Substitutions in a nanobody against the UvrB interaction domain

The target is the UvrB interaction domain of Geobacillus stearothermophilus.

Target sequence: GSHMGSPEEYRELVVSLRVGMEIERNALLRRLVDIQYDRNDIDFRRGTFRVRGDVVEIFPASRDEHCIRVEFFGDEIERIREVDALTGEVLGEREHVAIFPASHFV

Starting nanobody, numbered sequentially rather than by an antibody scheme: QVQLQESGGGLVQAGGSLRLSCAASGSTVSTNSVTWYRQAPGKQREWVATMDKNGILYYASSVEGRFTLSRDNAKNTVYLQMNSLKPEDTAVYYCNLKEGDNAYWGQGTQVTVSS

Structure prediction before any mutation:
Amino acid sequence: GSHMGSPEEYRELVVSLRVGMEIERNALLRRLVDIQYDRNDIDFRRGTFRVRGDVVEIFPASRDEHCIRVEFFGDEIERIREVDALTGEVLGEREHVAIFPASHFV
Amino acid sequence: QVQLQESGGGLVQAGGSLRLSCAASGSTVSTNSVTWYRQAPGKQREWVATMDKNGILYYASSVEGRFTLSRDNAKNTVYLQMNSLKPEDTAVYYCNLKEGDNAYWGQGTQVTVSS
């Protein structure tokens, strides 16, 4: 059968990340795919993510100018930063972020 | 009326291999993401591997290097090649297809790895 739109499924559609969280890098990537993000290491735009080693950068579908840089140390999120999508400038440190689903048109 | 049919499970000795198939109808595997999960008795369902809609592959660390995803577009089928099987791989394996916001599940296929 198919599953759609339950309250519990809605809560599971948000990817909540926090510094110190234990999560494998690939498990994070799979969760991003589950909420309709695409991996694109070349054309980095809203609704995509890119991966370089232990760094995963996410361009939230809801924002035009800011992306989230998630830095791993082993299977732990060591750092979360907000960065300017055009320049790469670090705009701030985050303890926690929530990544909302991308549009299926992204 | 998207339907998924898993097949290829069975009993195999440790160190052996099996290939699971997930055949889809009513949707296409080449334009959607397809994920394998597994569930052992008394345990929570565990993510195994995902092929995203662009064909990029992701594996759980417990299976990486031993399991390989592939796809046959003409047969509308995704395969999970499982090599170097361990007793810990014993589970019912489920295929999941995500088409936009919709998720579809197969019935599962039993894999039993004896020591």

All structures and binding effects described here are computational predictions, not laboratory measurements.

1. How does the starting design, the first incumbent, fare with T50->E in CDR2 and K98->Y in CDR3? Result: The variant is far inferior by the score and is discarded. In the incumbent, binder T50 grazes target R30 and V33, while binder K98 lies against target D34 and hydrogen-bonds to its backbone. The variant cannot be placed reliably on the target. Adding an acid near target D34 or removing the flexible, positive lysine could be responsible.

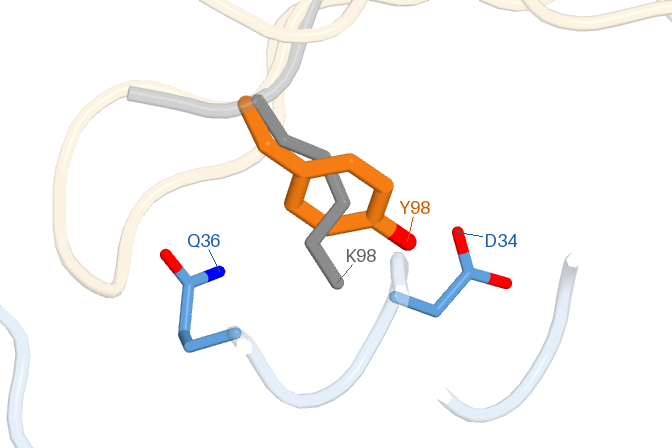
K98->Y is overlaid on the incumbent's pose near target D34 and Q36, with the old side chain gray, the new one orange and target residues blue. These views use one predicted model apiece and draw its polar contacts as dashes; a bond that most other predictions lack is treated as absent in the text.

2. What follows from T35->H in CDR1 and T50->Y in CDR2? Result: The pair is expected to hurt greatly, so the incumbent stays. Binder T35 only brushes target D34, as binder T50 does target R30 and V33. No dependable complex emerges with the substitutions, perhaps because one or both rings need more room than a threonine leaves.

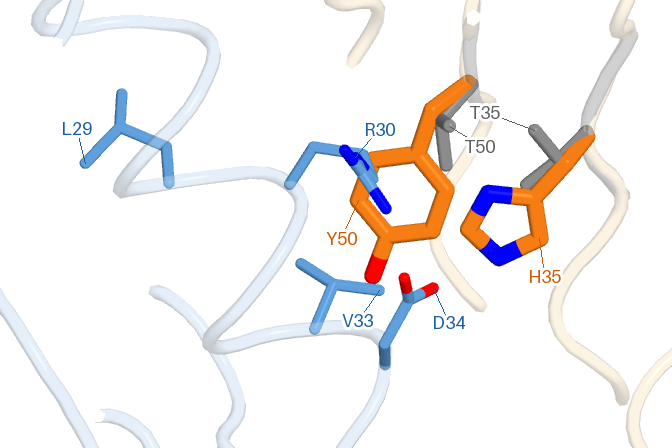
T35->H and T50->Y are superimposed on the incumbent's pose beside target L29, R30, V33 and D34.

3. How do Y58->R in CDR2 and Y104->F in CDR3 affect the design? Result: By the score, this variant is much inferior and is dropped. Binder Y58 rests on the hydrophobic target residues L29 and V33, whereas binder Y104 has no consistent contact. The new arrangement is uncertain, but trading a ring for a charge over that nonpolar patch seems the likelier cause.

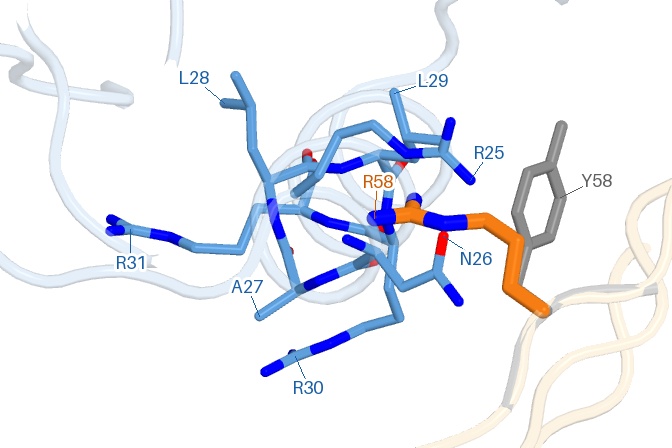
Y58->R is laid over the incumbent's pose along target residues R25 to R31.

4. What is the effect of E99->Q and D101->V, both in CDR3? Result: The variant is superior by the score and becomes the incumbent. Neither original acid touches the target steadily. Now the pose shifts, binder V101 settles against target L13, and binder Q99 skims target V106. The hydrophobic pairing of valine and leucine plausibly contributes, though removing negative charge at either position may also matter.

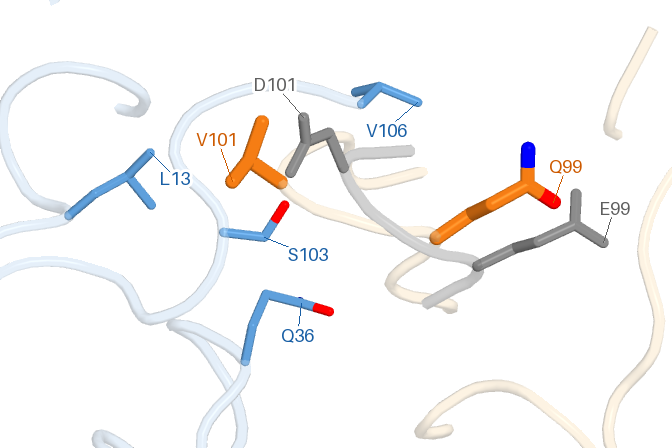
E99->Q and D101->V appear with target L13, Q36, S103 and V106.

5. What happens with I56->G in CDR2 and G100->R in CDR3? Result: These substitutions are expected to hurt and are not kept. Binder I56 leans on target R39, a contact that glycine loses. Binder R100 keeps the backbone hydrogen bond that G100 makes to target Q36. The lost packing may explain the decline, although a cost from the bulky arginine cannot be excluded.

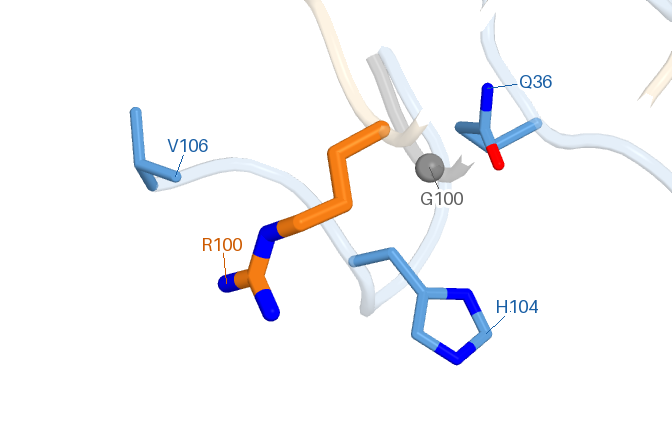
G100->R is shown near target Q36, H104 and V106.

6. What does I56->H in CDR2 do alone? Result: The variant is about level by the score, and the incumbent remains. Binder H56 lies against target R39 as the isoleucine does, suggesting that this site needs some bulk but not a strictly hydrophobic side chain.

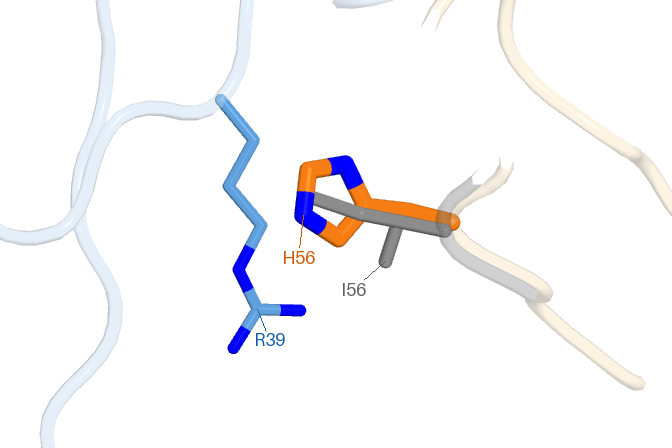
I56->H is shown beside target R39.

7. How does the design respond to K53->Q in CDR2? Result: This single substitution is expected to hurt severely, so lysine stays. Binder K53 forms a salt bridge with target D38. Neutral Q53 still touches D38 and hydrogen-bonds to the backbone of target R39, but the pose moves and binder G100 loses its backbone hydrogen bond to target Q36. The charge pair appears to anchor the nanobody in a way that glutamine cannot.

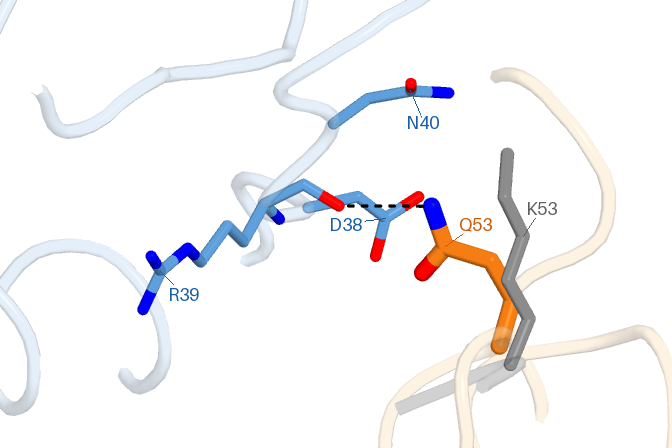
K53->Q appears with target D38, R39 and N40, the old binder overlaid on the new pose.

8. Where do Y58->T in CDR2 and G100->I in CDR3 leave the design? Result: It is far inferior by the score, and neither substitution is retained. In the incumbent, binder Y58 covers target L29 and V33, and the backbone of binder G100 hydrogen-bonds to target Q36. The variant has no trustworthy placement. Threonine may be too short to cover the patch, or branched isoleucine may restrict the loop.

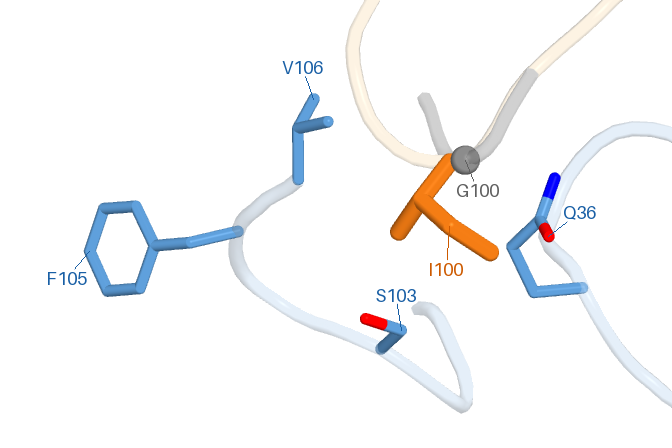
G100->I is set onto the incumbent's pose near target Q36, S103, F105 and V106.

9. What comes of Y59->S in CDR2 and Q99->V in CDR3? Result: Little difference is expected, and the incumbent is unchanged. Binder Y59 hydrogen-bonds to target N26 through its backbone, and serine does the same. Binder V99 loses only the faint contact of Q99 with target V106. Neither side chain seems to contribute much.

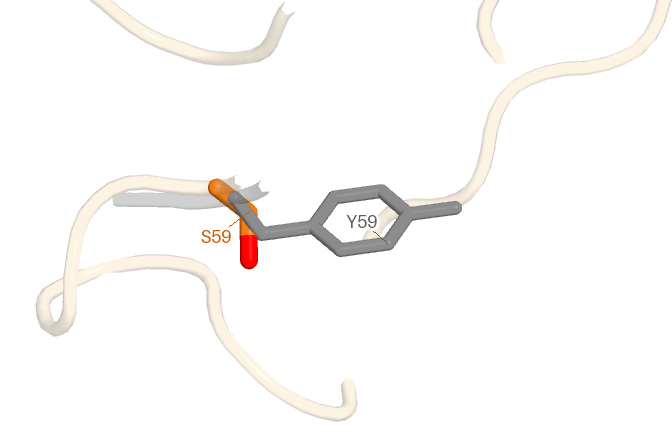
Y59->S is shown with no target residue near enough to draw.

10. How does a variant with D52->G in CDR2 and A103->K in CDR3 compare? Result: It is greatly inferior by the score and is set aside. Binder D52 sits against target V33, and binder A103 grazes target M4. With no reliable structure for the variant, the cause could be lost packing and a looser loop at 52, or crowding by the long lysine at 103.

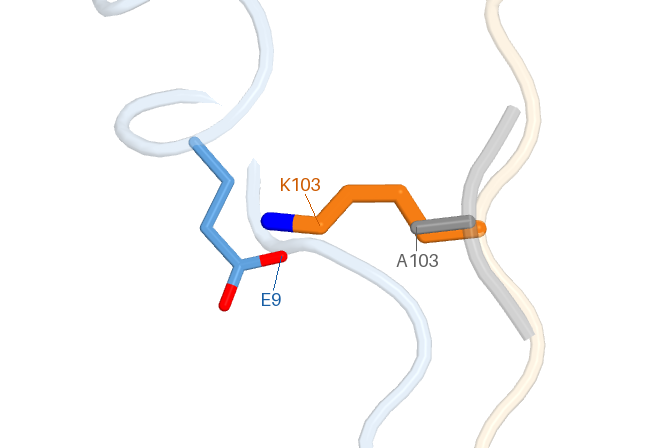
A103->K is overlaid on the incumbent's pose next to target E9.

11. What is expected of I56->R in CDR2 with Y104->H in CDR3? Result: The variant roughly ties by the score and is not adopted. Binder R56 preserves the packing against target R39 and adds a hydrogen bond to its backbone, but brings positive charges together. The pose shifts, and binder Y58 loses its packing with target V33, so gains and losses may cancel. Neither residue at binder position 104 makes a lasting contact.

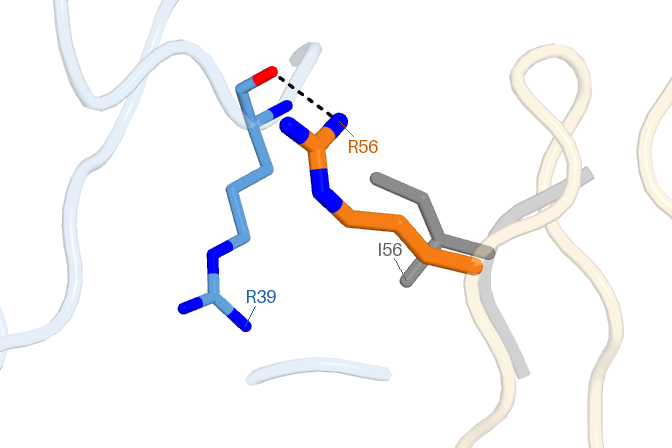
I56->R is drawn with target R39.

12. What does D52->E in CDR2 do? Result: It is expected to hurt badly, and aspartate is retained. Binder D52 fits against target V33, while the glutamate variant yields no convincing complex. Since the charge is the same, the extra methylene group probably disrupts a close fit or the shape of the loop.

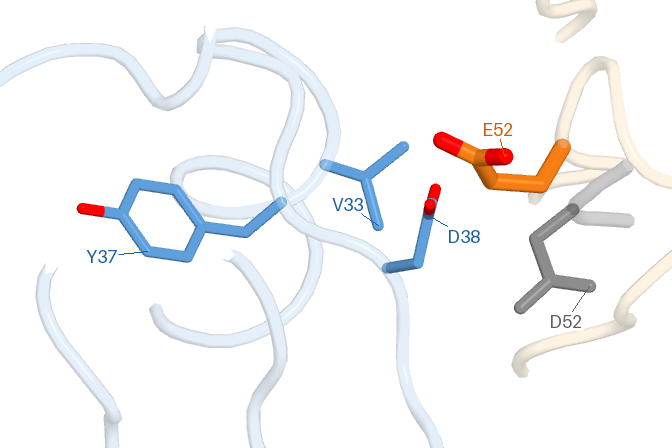
D52->E is shown with target V33, Y37 and D38.

13. How do D52->S in CDR2 and K98->Y in CDR3 fare together? Result: The variant is far inferior by the score, leaving the incumbent in place. Binder D52 and K98 lie against target V33 and D34, respectively, and the contacts of their replacements cannot be established. Every variant altering either position fares poorly, but this pair does not separate their effects.

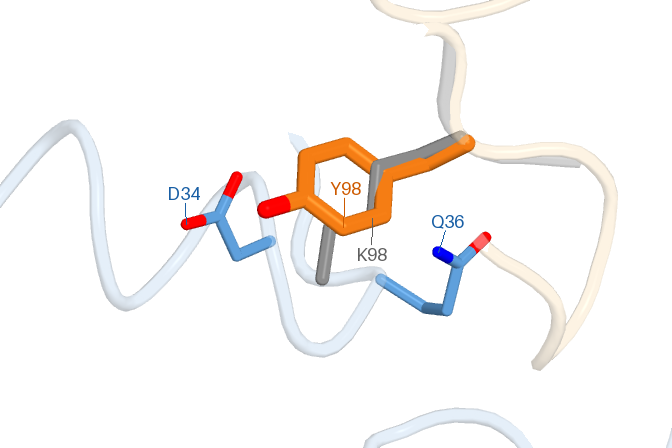
K98->Y is superimposed on the incumbent's pose by target D34 and Q36.

14. What follows from N102->L and A103->G in CDR3? Result: The pair is expected to help and is carried into a new incumbent. Binder N102 brushes target M4 and V106, and binder A103 brushes M4. Afterward, binder L102 has no stable contact and G103 only skims target E9. These contacts do not explain the gain.

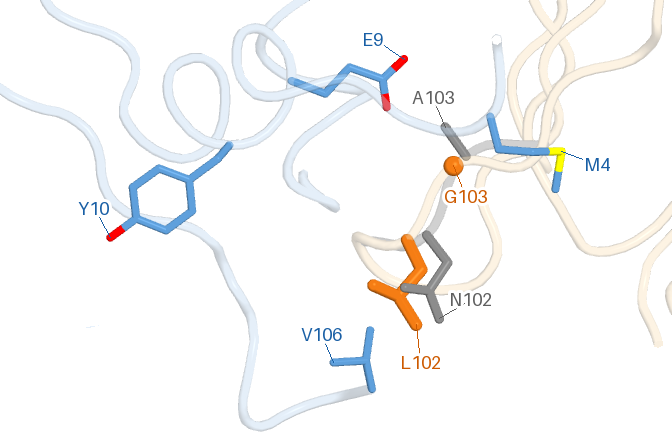
N102->L and A103->G appear with target M4, E9, Y10 and V106.

15. What is the outcome of K53->L and I56->L in CDR2? Result: Much inferior by the score, the variant is discarded. Binder K53 pairs with target D38 and binder I56 rests on target R39, but the variant's position on the target is unresolved. Leucine cannot form the salt bridge, which is the likelier problem given that position 56 tolerates histidine and arginine.

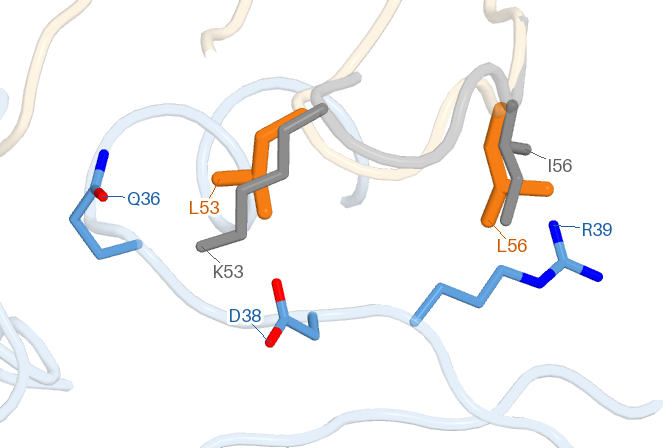
K53->L and I56->L are laid over the incumbent's pose near target Q36, D38 and R39.

16. How does T31->I in CDR1 affect the design? Result: The variant is superior by the score and takes over as incumbent. Neither threonine nor isoleucine steadily touches the target. Elsewhere, the backbone of binder L4 gains a hydrogen bond to target S2, binder G103 pairs backbone to backbone with target G5, and binder Y104 meets target M4. The benefit therefore seems indirect, though the contacts do not show how it arises.

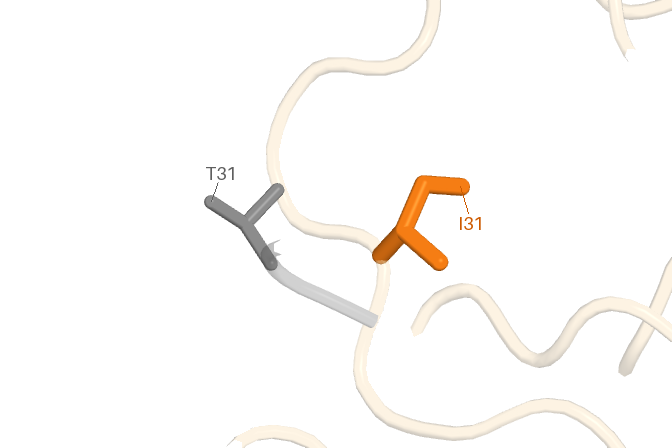
T31->I is shown with the old binder overlaid on the new pose and no target residue close enough to draw.

17. What happens with L102->W in CDR3? Result: The substitution is expected to hurt, so leucine stays. In the current incumbent, binder L102 nestles among target M4, G5, E9 and Y10. Tryptophan finds no steady contact, and the pose shifts. Target E9 loses its hydrogen bond with binder N96 and its salt bridge with binder K98, while binder V101 leaves target I35. The indole ring is probably too large for this site.

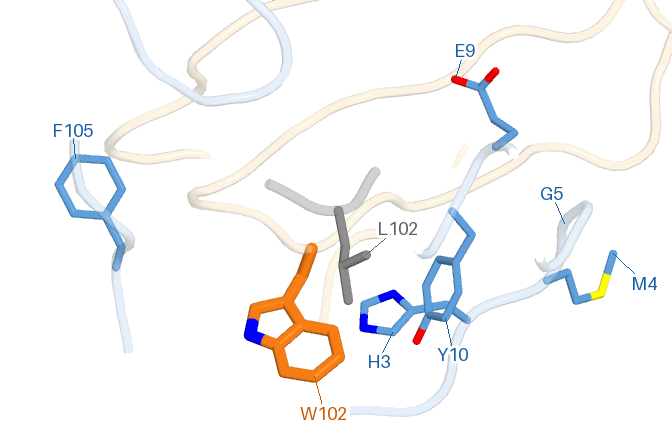
L102->W is shown with target H3, M4, G5, E9, Y10 and F105.

18. What is the effect of V101->D and G103->A, which restore starting residues in CDR3? Result: By the score the variant is inferior, and it is not kept. Binder V101 lies against the nonpolar target residues L13, I35 and P101, whereas aspartate hydrogen-bonds to target Q36. The backbone of binder G103 hydrogen-bonds to target G5 and E9, but alanine merely grazes E9. In the shifted pose, binder K98 gains a salt bridge with target D34, while binder L4, N96 and L102 lose contacts with target S2, E9 and G5, respectively. The new polar contacts apparently fail to compensate, and either substitution could be responsible.

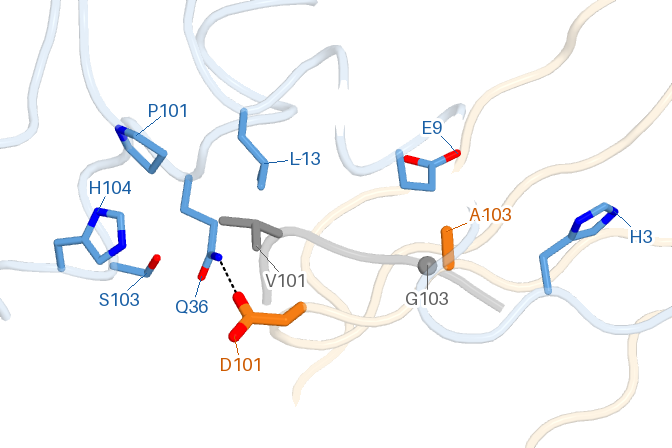
V101->D and G103->A appear with target residues including E9, L13, Q36 and P101.

The best design carries T31->I, E99->Q, D101->V, N102->L and A103->G. It is far superior to the start by the score, and its interface is predicted with confidence.

Final sequence: QVQLQESGGGLVQAGGSLRLSCAASGSTVSINSVTWYRQAPGKQREWVATMDKNGILYYASSVEGRFTLSRDNAKNTVYLQMNSLKPEDTAVYYCNLKQGVLGYWGQGTQVTVSS

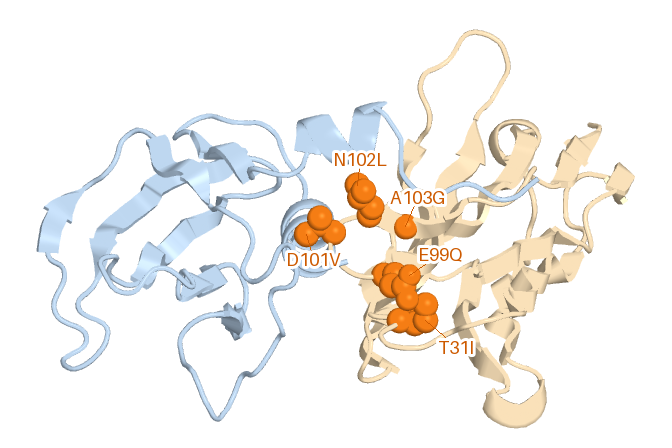
The whole final complex is shown with the target pale blue, the binder pale orange and side chains that differ from the start as orange spheres.

Against this target, the predictions favor preserving the core of CDR2: a positive K53 facing target D38, a short D52 against target V33, and an aromatic Y58 over target L29 and V33. Binder position 56 accepts several sizeable side chains against target R39, and position 59 contributes through its backbone. The untested framework residues Y37, W47 and S61 support this region through target E24, N26, A27 and R30.

In CDR3, the predictions favor K98 by target E9 and D34, a small hydrophobic residue at 101 against target L13, I35 and P101, and leucine at 102 by target M4 and Y10. Glycines at binder positions 100 and 103 supply backbone hydrogen bonds, while binder L4, N96, Y104 and W105 hold the target's N-terminal segment, apparently with indirect help from binder I31. The predictions argue against neutralizing binder position 53, lengthening 52 or placing tryptophan at 102. Less certainly, because the substitutions come in pairs, they also disfavor larger residues at 35 and 50, glycine at 56, loss of the ring at 58, tyrosine at 98 and an acid at 101.